Engineer: The target is a toprim domain-containing protein from Enterobacterales, possibly just one domain of it.

Target sequence: LALVDKSGAVTAAQTITSHGEKRLLRGSAKRGAYHAINAPETTQSILITEGLATALSAHLIRPEALTVAAIDAGNLLYVAQVLRDKYPSAQIIIAADNDHSEGRQNTGRIAAEKAALSVSGWVALPPTDHKADWNDYHQKHGIKCATEAFNK

Starting minibinder sequence: SEAEEIRRLMKAIYEAVKEGKFDEVLEKAVKLKNFDRNNLIRALKFRVEYSDEREEVKKKMEEFVKKLEEHQ

Folding the sequences together gives this model.
């Protein structure tokens, strides 16, 4: 899997082992690099996730959108900015992790909202009262329910 | 495009809400599709909770959200 910067050049790579572990190749640039899981003919909407598994679920939820993984929460802002520069008119949606936590900040939501705000985009947060990403929600409730919740 | 129109409205709403000039932007916001209206509400609520905005501006945002929710 390859991470791509705003010029389209490969700047980082991530592999997923047979056990689901993520690794960055040595020497890869990380800021603003992303992994695109599809290449639609036209790009009118974009989904940005933190994790790759979340991106795969988001892609099933909105197959027409360009779907990318930022790999970590700190990169969401930079990836959103890169993609807004490349696609000035696209609808950008951060498919956020819900890091619901009793007595602590929801860091996944906060990172997603900051990224979305910087690019005039939206956030889709799994509607749970517990920690979940869109892959968790998709697996628990099925694709139809996940799609309905995402688009609500 | 529809996405461009939403983005322009979003910017206009943020600026108008900061100044307390709700009428025109509220009329446009209530006409949004459910998805976009719900996202606008969530974005405004996030700014109230987490932004560096002055408390006066935050109260105006809360007022706008309440009015928008009343028109659902």
């Amino acid at each position: 899997l390859a991470l791509v910067d705003k010029s389209g050049a490969v700047t980082a790579a991530q592999t997923i082992t047979s056990h689901g572990e993520k690794r960055l190749l040595r020497g890869s640039a990380k800021r603003g690099a992303y992994h695109a899981i599809n290449a639609p003919e036209t790009t009118q909407s974009i989904l940005i996730t933190e994790g790759l598994a979340t991106a795969l679920s988001a892609h099933l939820i909105r197959p027409e959108a360009l779907t990318v993984a930022a790999i970590d929460a700190g990169n969401l802002l930079y990836v959103a900015q890169v993609l807004r520069d490349k696609y000035p008119s696209a609808q950008i949606i951060i498919a956020a992790d819900n890091d619901h936590s009793e007595g602590r900040q929801n860091t996944g939501r906060i990172a997603a909202e900051k990224a979305a705000l910087s690019v005039s985009g939206w956030v889709a947060l799994p509607p749970t009262d517990h920690k979940a990403d869109w892959n968790d929600y998709h697996q628990k409730h099925g694709i139809k329910c996940a799609t309905e919740a995402f688009n609500k | 495009s529809e996405a461009e129109e939403i983005r322009r409205l979003m910017k206009a709403i943020y600026e108008a809400v900061k100044e307390g000039k709700f009428d025109e932007v509220l009329e446009k916001a209530v006409k949004l599709k459910n998805f976009d209206r719900n996202n606008l509400i969530r974005a405004l609520k996030f700014r109230v909770e987490y932004s560096d905005e002055r408390e006066e501006v935050k109260k105006k945002m809360e007022e706008f959200v309440k009015k928008l929710e009343e028109h659902q």

Analyst: All structures and effects of sequence changes discussed here are computed predictions, not measurements.

Engineer: The first trial puts E4Q and R7M into the binder's first helix. What happens?

Analyst: The pair is predicted to weaken binding. In the parent, E4 hydrogen-bonds to target S89, while R7 lies against target S120 and hydrogen-bonds to the backbone of P88. Methionine removes a repulsion from nearby target R84, but its side chain cannot donate that bond. The variant has no reliable placement, and neither substitution can be singled out.

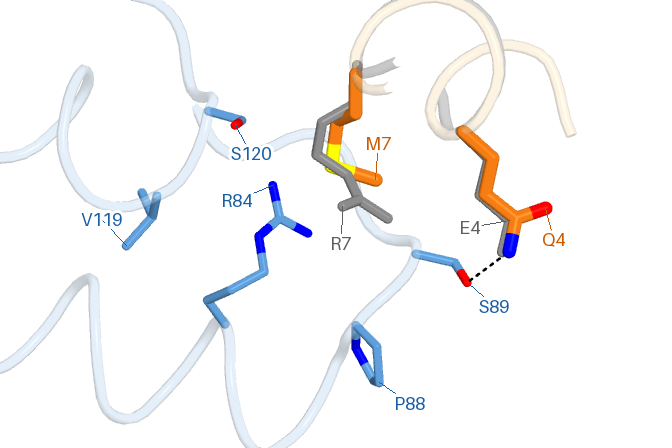
R7M and E4Q beside target R84, P88, S89 and S120, with old side chains gray, new ones orange and target residues blue. Each close-up shows one of several predicted models, with close polar atoms joined by dashes; the description keeps to bonds found in a majority of the models.

Engineer: What about I6L with R42H?

Analyst: The modelled interface deteriorates sharply, leaving the binder's position uncertain. I6 rests on target W122, and R42, in helix 3, grazes target R109, V123 and K152. Leucine branches differently, and histidine is shorter and mostly uncharged, so either could disturb the fit.

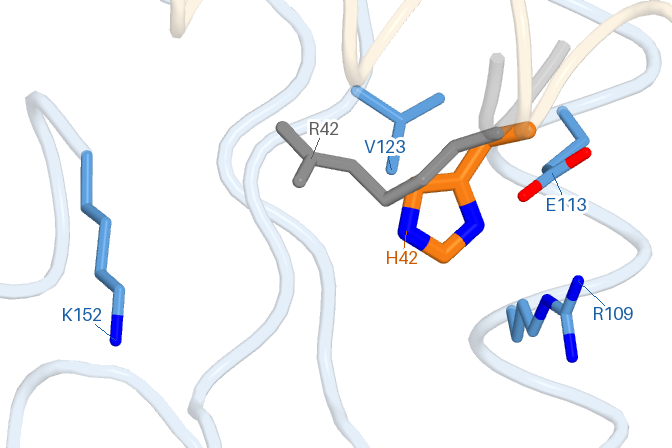
R42H with target R109, E113, V123 and K152.

Engineer: And M10L, N38K, L40A and Y50F together?

Analyst: Predicted binding is greatly reduced, with no dependable arrangement of the chains. In the parent, M10 meets target S120 and W122, and Y50 meets target I110. N38 and L40 brush target K152 and W122, respectively. A lysine beside K152 might be repelled, but the other substitutions could matter as much.

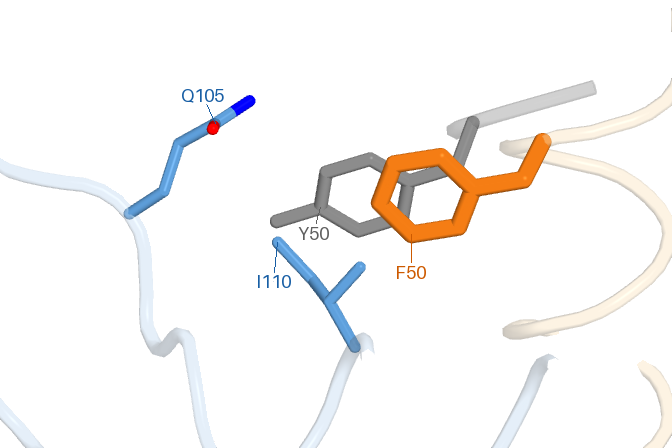
Y50F overlaid on the parent's pose, near target Q105 and I110.

Engineer: How do I6V and A43Q fare?

Analyst: They are predicted to strengthen binding, and both enter the parent. V6 keeps the contact with target W122. A43 hardly reaches the target, whereas Q43 lies against L117 and hydrogen-bonds to the backbone of G121. Elsewhere, binder N39 gains a bond to the target's V123 backbone, and binder R7 and K11 settle against R84 and S120, respectively. Glutamine's reach and polar tip plausibly help, though its effect is not separated from valine's.

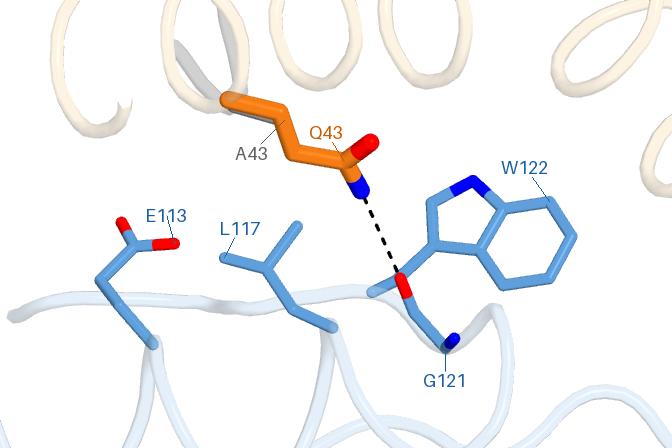
A43Q among target E113, L117, G121 and W122.

Engineer: What does Y50W do by itself?

Analyst: Its predicted effect is negative. Tryptophan keeps tyrosine's contact with target I110 and adds Q105, but binder K11 loses touch with target S120. The larger ring may shift the whole binder, so extra local contact need not mean a better fit.

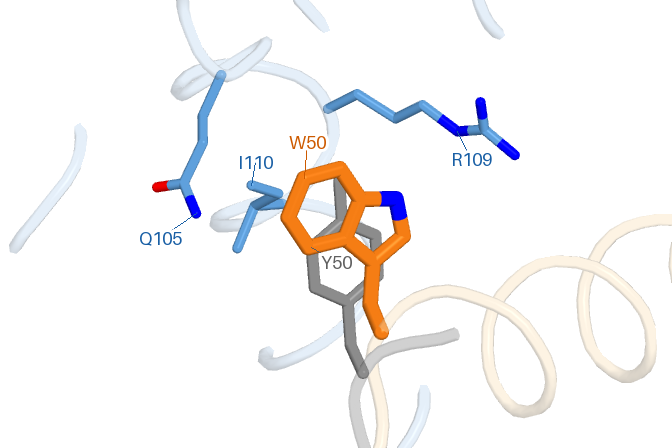
Y50W beside target Q105, R109 and I110.

Engineer: And M10A, in helix 1?

Analyst: The modelled interface improves greatly, and A10 is carried forward. Methionine presses against target W122, while alanine only skims it. Binder Q43 now meets that tryptophan, and binder E49 forms a salt bridge with target R109. The contacts of binder V6 with W122, K11 with S120 and R42 with E113 fade. My inference is that removing bulk lets helix 3 sit better on the target.

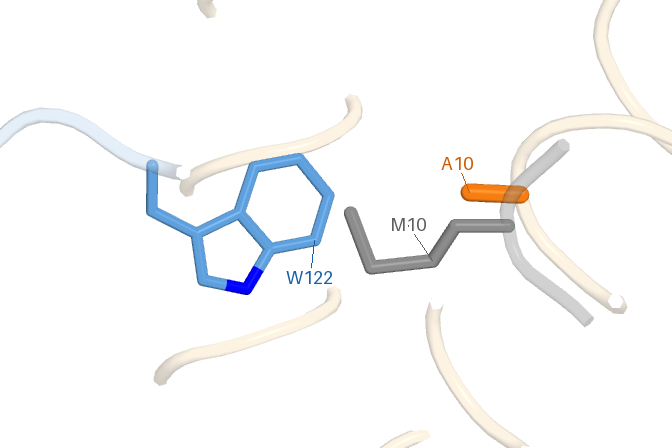
M10A next to target W122.

Engineer: The next trial combines Y50M, R54P, V57A and M61I.

Analyst: That set is predicted to be advantageous and joins the parent. M50 only brushes target Q105 and I110, where tyrosine sat against I110. Position 54, in a loop, and positions 57 and 61, in helix 4, stay largely clear of the target before and after. Binder N39 loses its bond to V123, and binder R47 eases off L117. These contacts do not explain the gain. Proline might stiffen the loop, but that is conjecture.

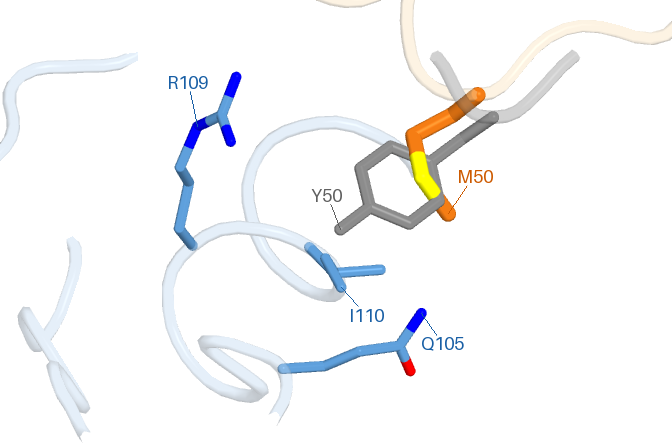
Y50M near target Q105, R109 and I110.

Engineer: What comes of E4A, M50H, K60N and F64W?

Analyst: Predicted binding is essentially unchanged, so the parent stays. Alanine gives up E4's hydrogen bond to target S89, while histidine lies more fully against target I110 than methionine does. Positions 60 and 64, in helix 4, make no lasting contact either way. The S89 bond appears dispensable here, although gains and losses could be cancelling.

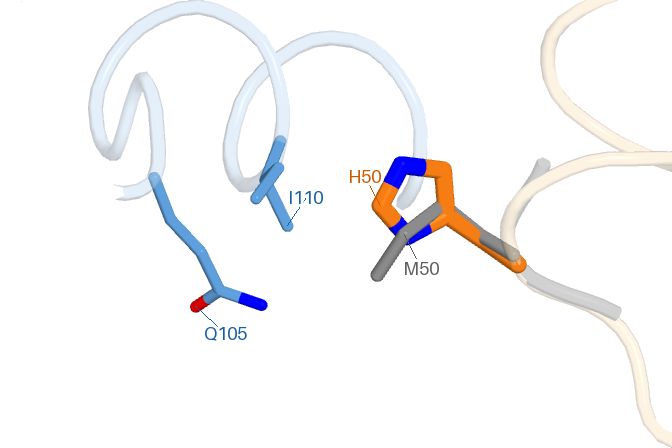
M50H with target Q105 and I110.

Engineer: And E4D with E49A?

Analyst: They are predicted to be very damaging, and no trustworthy complex emerges. Aspartate shortens the side chain that reaches target S89, and alanine removes the charge that pairs with target R109. The pair alters both ends of the interface, so this trial cannot divide the blame.

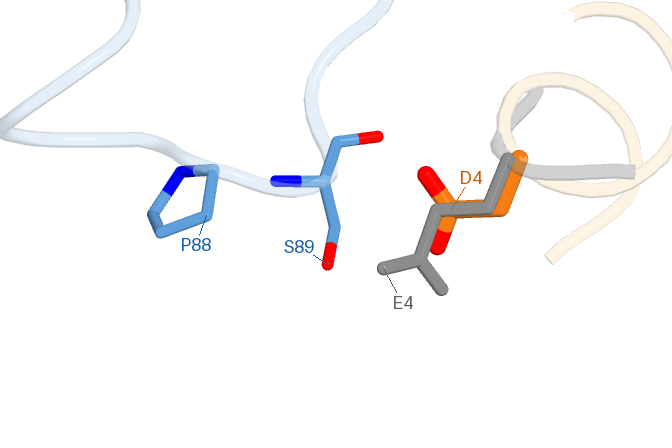
E4D superimposed on the parent's pose, beside target P88 and S89.

Engineer: How about A3S, V6I, M50Y and I61L?

Analyst: The set is predicted to be tolerated, with no clear gain, and is not kept. S3 retains alanine's contact with target Q91 and adds a hydrogen bond to its backbone. I6, like valine, only grazes target W122. Y50 restores fuller contact with target I110, and L61 remains off the interface. These positions seem to allow some latitude.

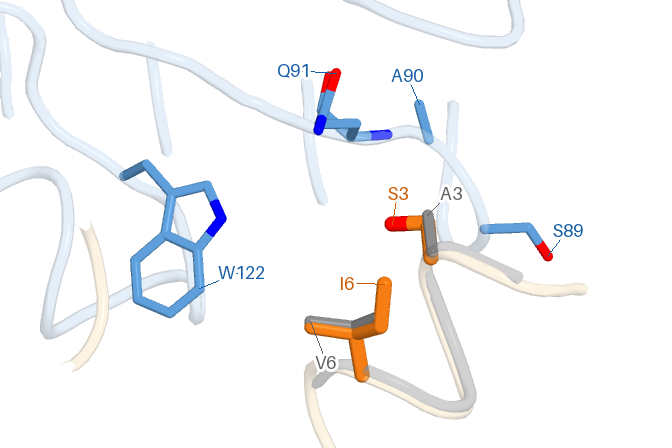
A3S and V6I with target S89, A90, Q91 and W122.

Engineer: What is the effect of E49F alone?

Analyst: It is predicted to weaken binding severely, and the binder no longer has a well-defined position. Glutamate forms a salt bridge with target R109, which a bulky, uncharged ring cannot replace. Together with the E49A variant, this suggests that the negative charge matters here.

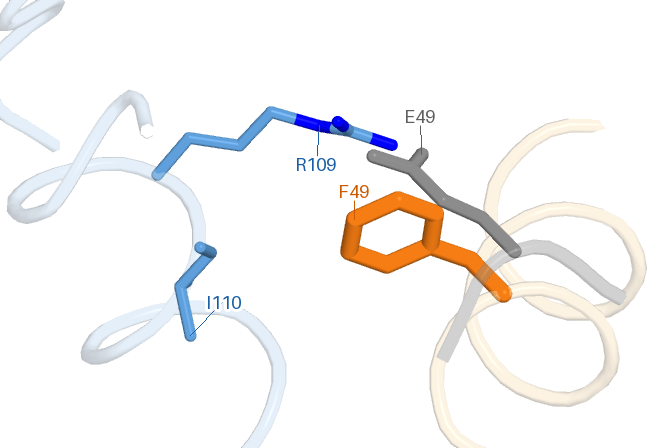
E49F laid onto the parent's pose, near target R109 and I110.

Engineer: And N38H, in helix 3?

Analyst: The predicted effect is strongly negative. Histidine touches target K152 just as asparagine does, but binder R42 loses its hydrogen bond to the K152 backbone. Binder N39 regains its bond to target V123, which does not compensate. The ring may crowd R42, a helical turn away.

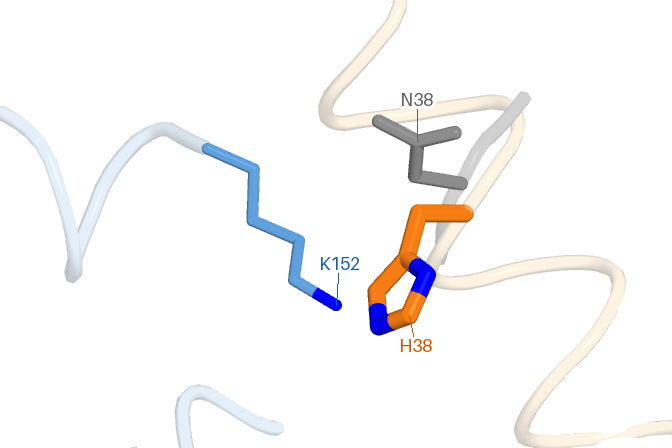
N38H against target K152.

Engineer: What follows from A3S, R7P, F46S and R47K?

Analyst: Predicted binding falls steeply, and the docking becomes uncertain. The parent's R7 hydrogen-bonds to the backbone of target P88, S89 and A90; proline cannot do so and may distort helix 1. Serine removes the F46 ring that covers target I110, E113 and L117. Those seem likelier causes than A3S beside Q91, tolerated in an earlier set, or the conservative R47K near L117, but none is isolated.

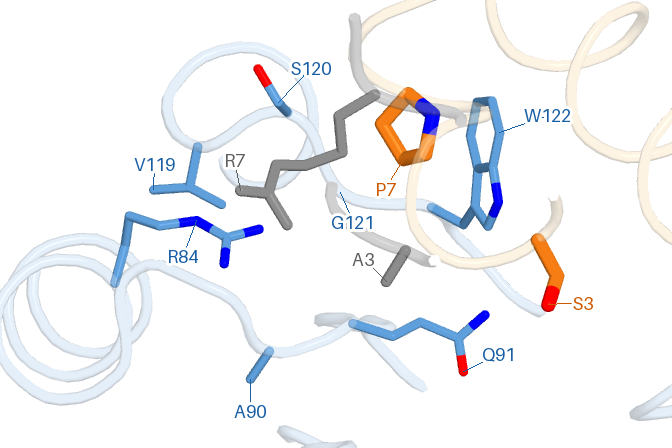
R7P and A3S overlaid on the parent's pose, with target R84, A90, Q91 and S120.

Engineer: What does E4D do without other substitutions?

Analyst: The modelled interface deteriorates markedly. Aspartate still touches target S89 but loses the hydrogen bond, and binder R7 loses its bonds to the S89 and A90 backbone. Renewed contacts of binder N39 with V123 and R47 with L117 do not offset this. Since the set containing E4A was tolerated, losing E4's own bond is probably not the whole explanation. A charge held closer to the helix may draw R7 out of position.

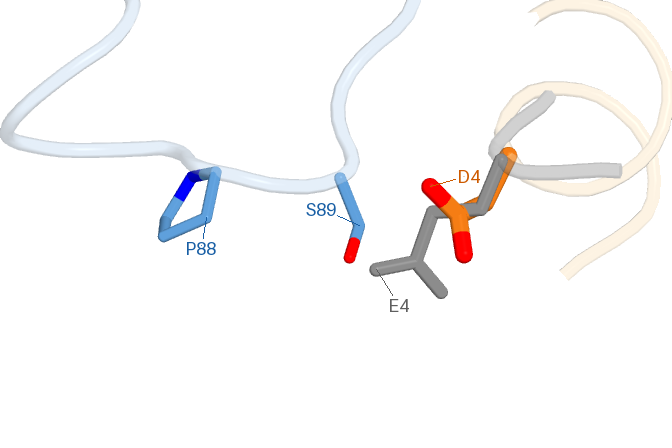
E4D beside target P88 and S89.

Engineer: And F35Q, D36W, N39Y and Q43L?

Analyst: This combination is predicted to be highly damaging, with no convincing placement. All these binder positions surround target W122 in the parent. F35 also covers target I93 and N151, D36 hydrogen-bonds to W122, N39 rests against it, and Q43 bonds to the G121 backbone. The substitutions remove a hydrophobic ring and polar partners while adding bulk at 36 and 39, any of which could spoil the fit.

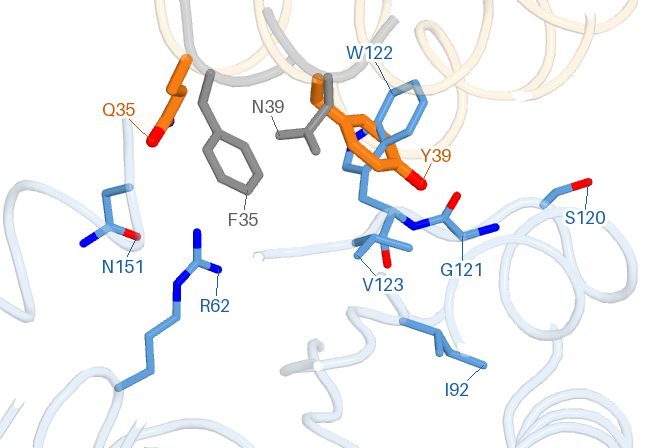
F35Q and N39Y superimposed on the parent's pose, around target G121, W122, V123 and N151.

Engineer: What about E4Q, D36L, L40H and F46Y?

Analyst: Predicted binding is much reduced, and the complex is again poorly defined. Glutamine removes the charge beside target S89, and leucine cannot accept D36's hydrogen bond from target W122. Histidine adds polarity where L40 skims W122, and tyrosine adds a hydroxyl to the ring lying on target I110, E113 and L117. Their separate effects are unknown.

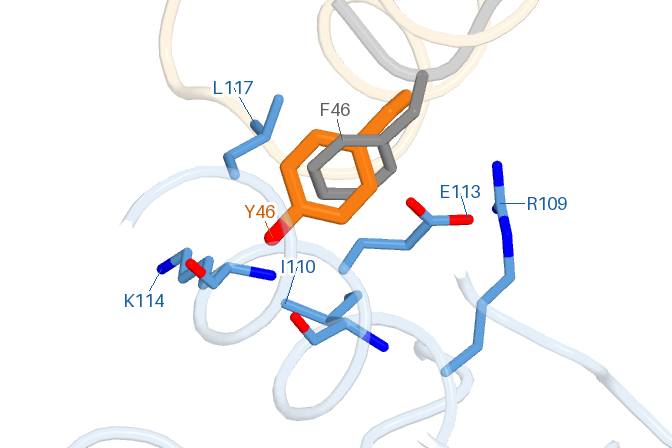
F46Y laid onto the parent's pose, with target I110, E113, K114 and L117.

Engineer: Which design comes out best overall?

Analyst: The one carrying I6V, M10A, A43Q, Y50M, R54P, V57A and M61I. Its modelled interface is confident, and its predicted binding is far better than the starting design's.

Final sequence: SEAEEVRRLAKAIYEAVKEGKFDEVLEKAVKLKNFDRNNLIRQLKFRVEMSDEPEEAKKKIEEFVKKLEEHQ

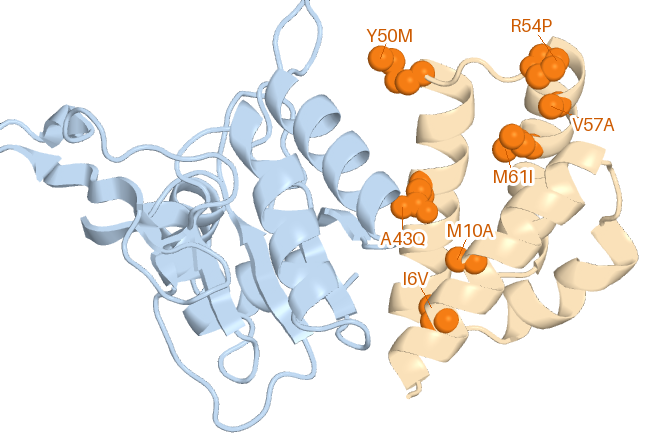
The final complex, with the target pale blue, the binder pale orange and side chains that differ from the start as orange spheres.

Engineer: So what does this target want from a binder?

Analyst: The predictions favor a close fit around target W122, with aromatic F35, a hydrogen-bond acceptor at D36, compact N39, and Q43 reaching the G121 backbone. Binder position 10 does much better as alanine than as methionine. Along helix 3, F46 supplies a hydrophobic ring for target I110 and L117, E49 supplies a negative charge for R109, and small, polar N38 accompanies R42's bond to the K152 backbone. In helix 1, R7 donates hydrogen bonds to the target backbone from P88 to A90, with E4 alongside. Support for residues 7, 35, 36, 39, 42, 43 and 46 comes only from contacts and combined substitutions, so it is less certain.

The clearest things to avoid, according to the predictions, are aspartate at 4, histidine at 38, phenylalanine at 49 and tryptophan at 50. Methionine, histidine and tyrosine all appear acceptable at 50. Added bulk pays off only where it fits, and near W122 the modelled interface gains from having more room.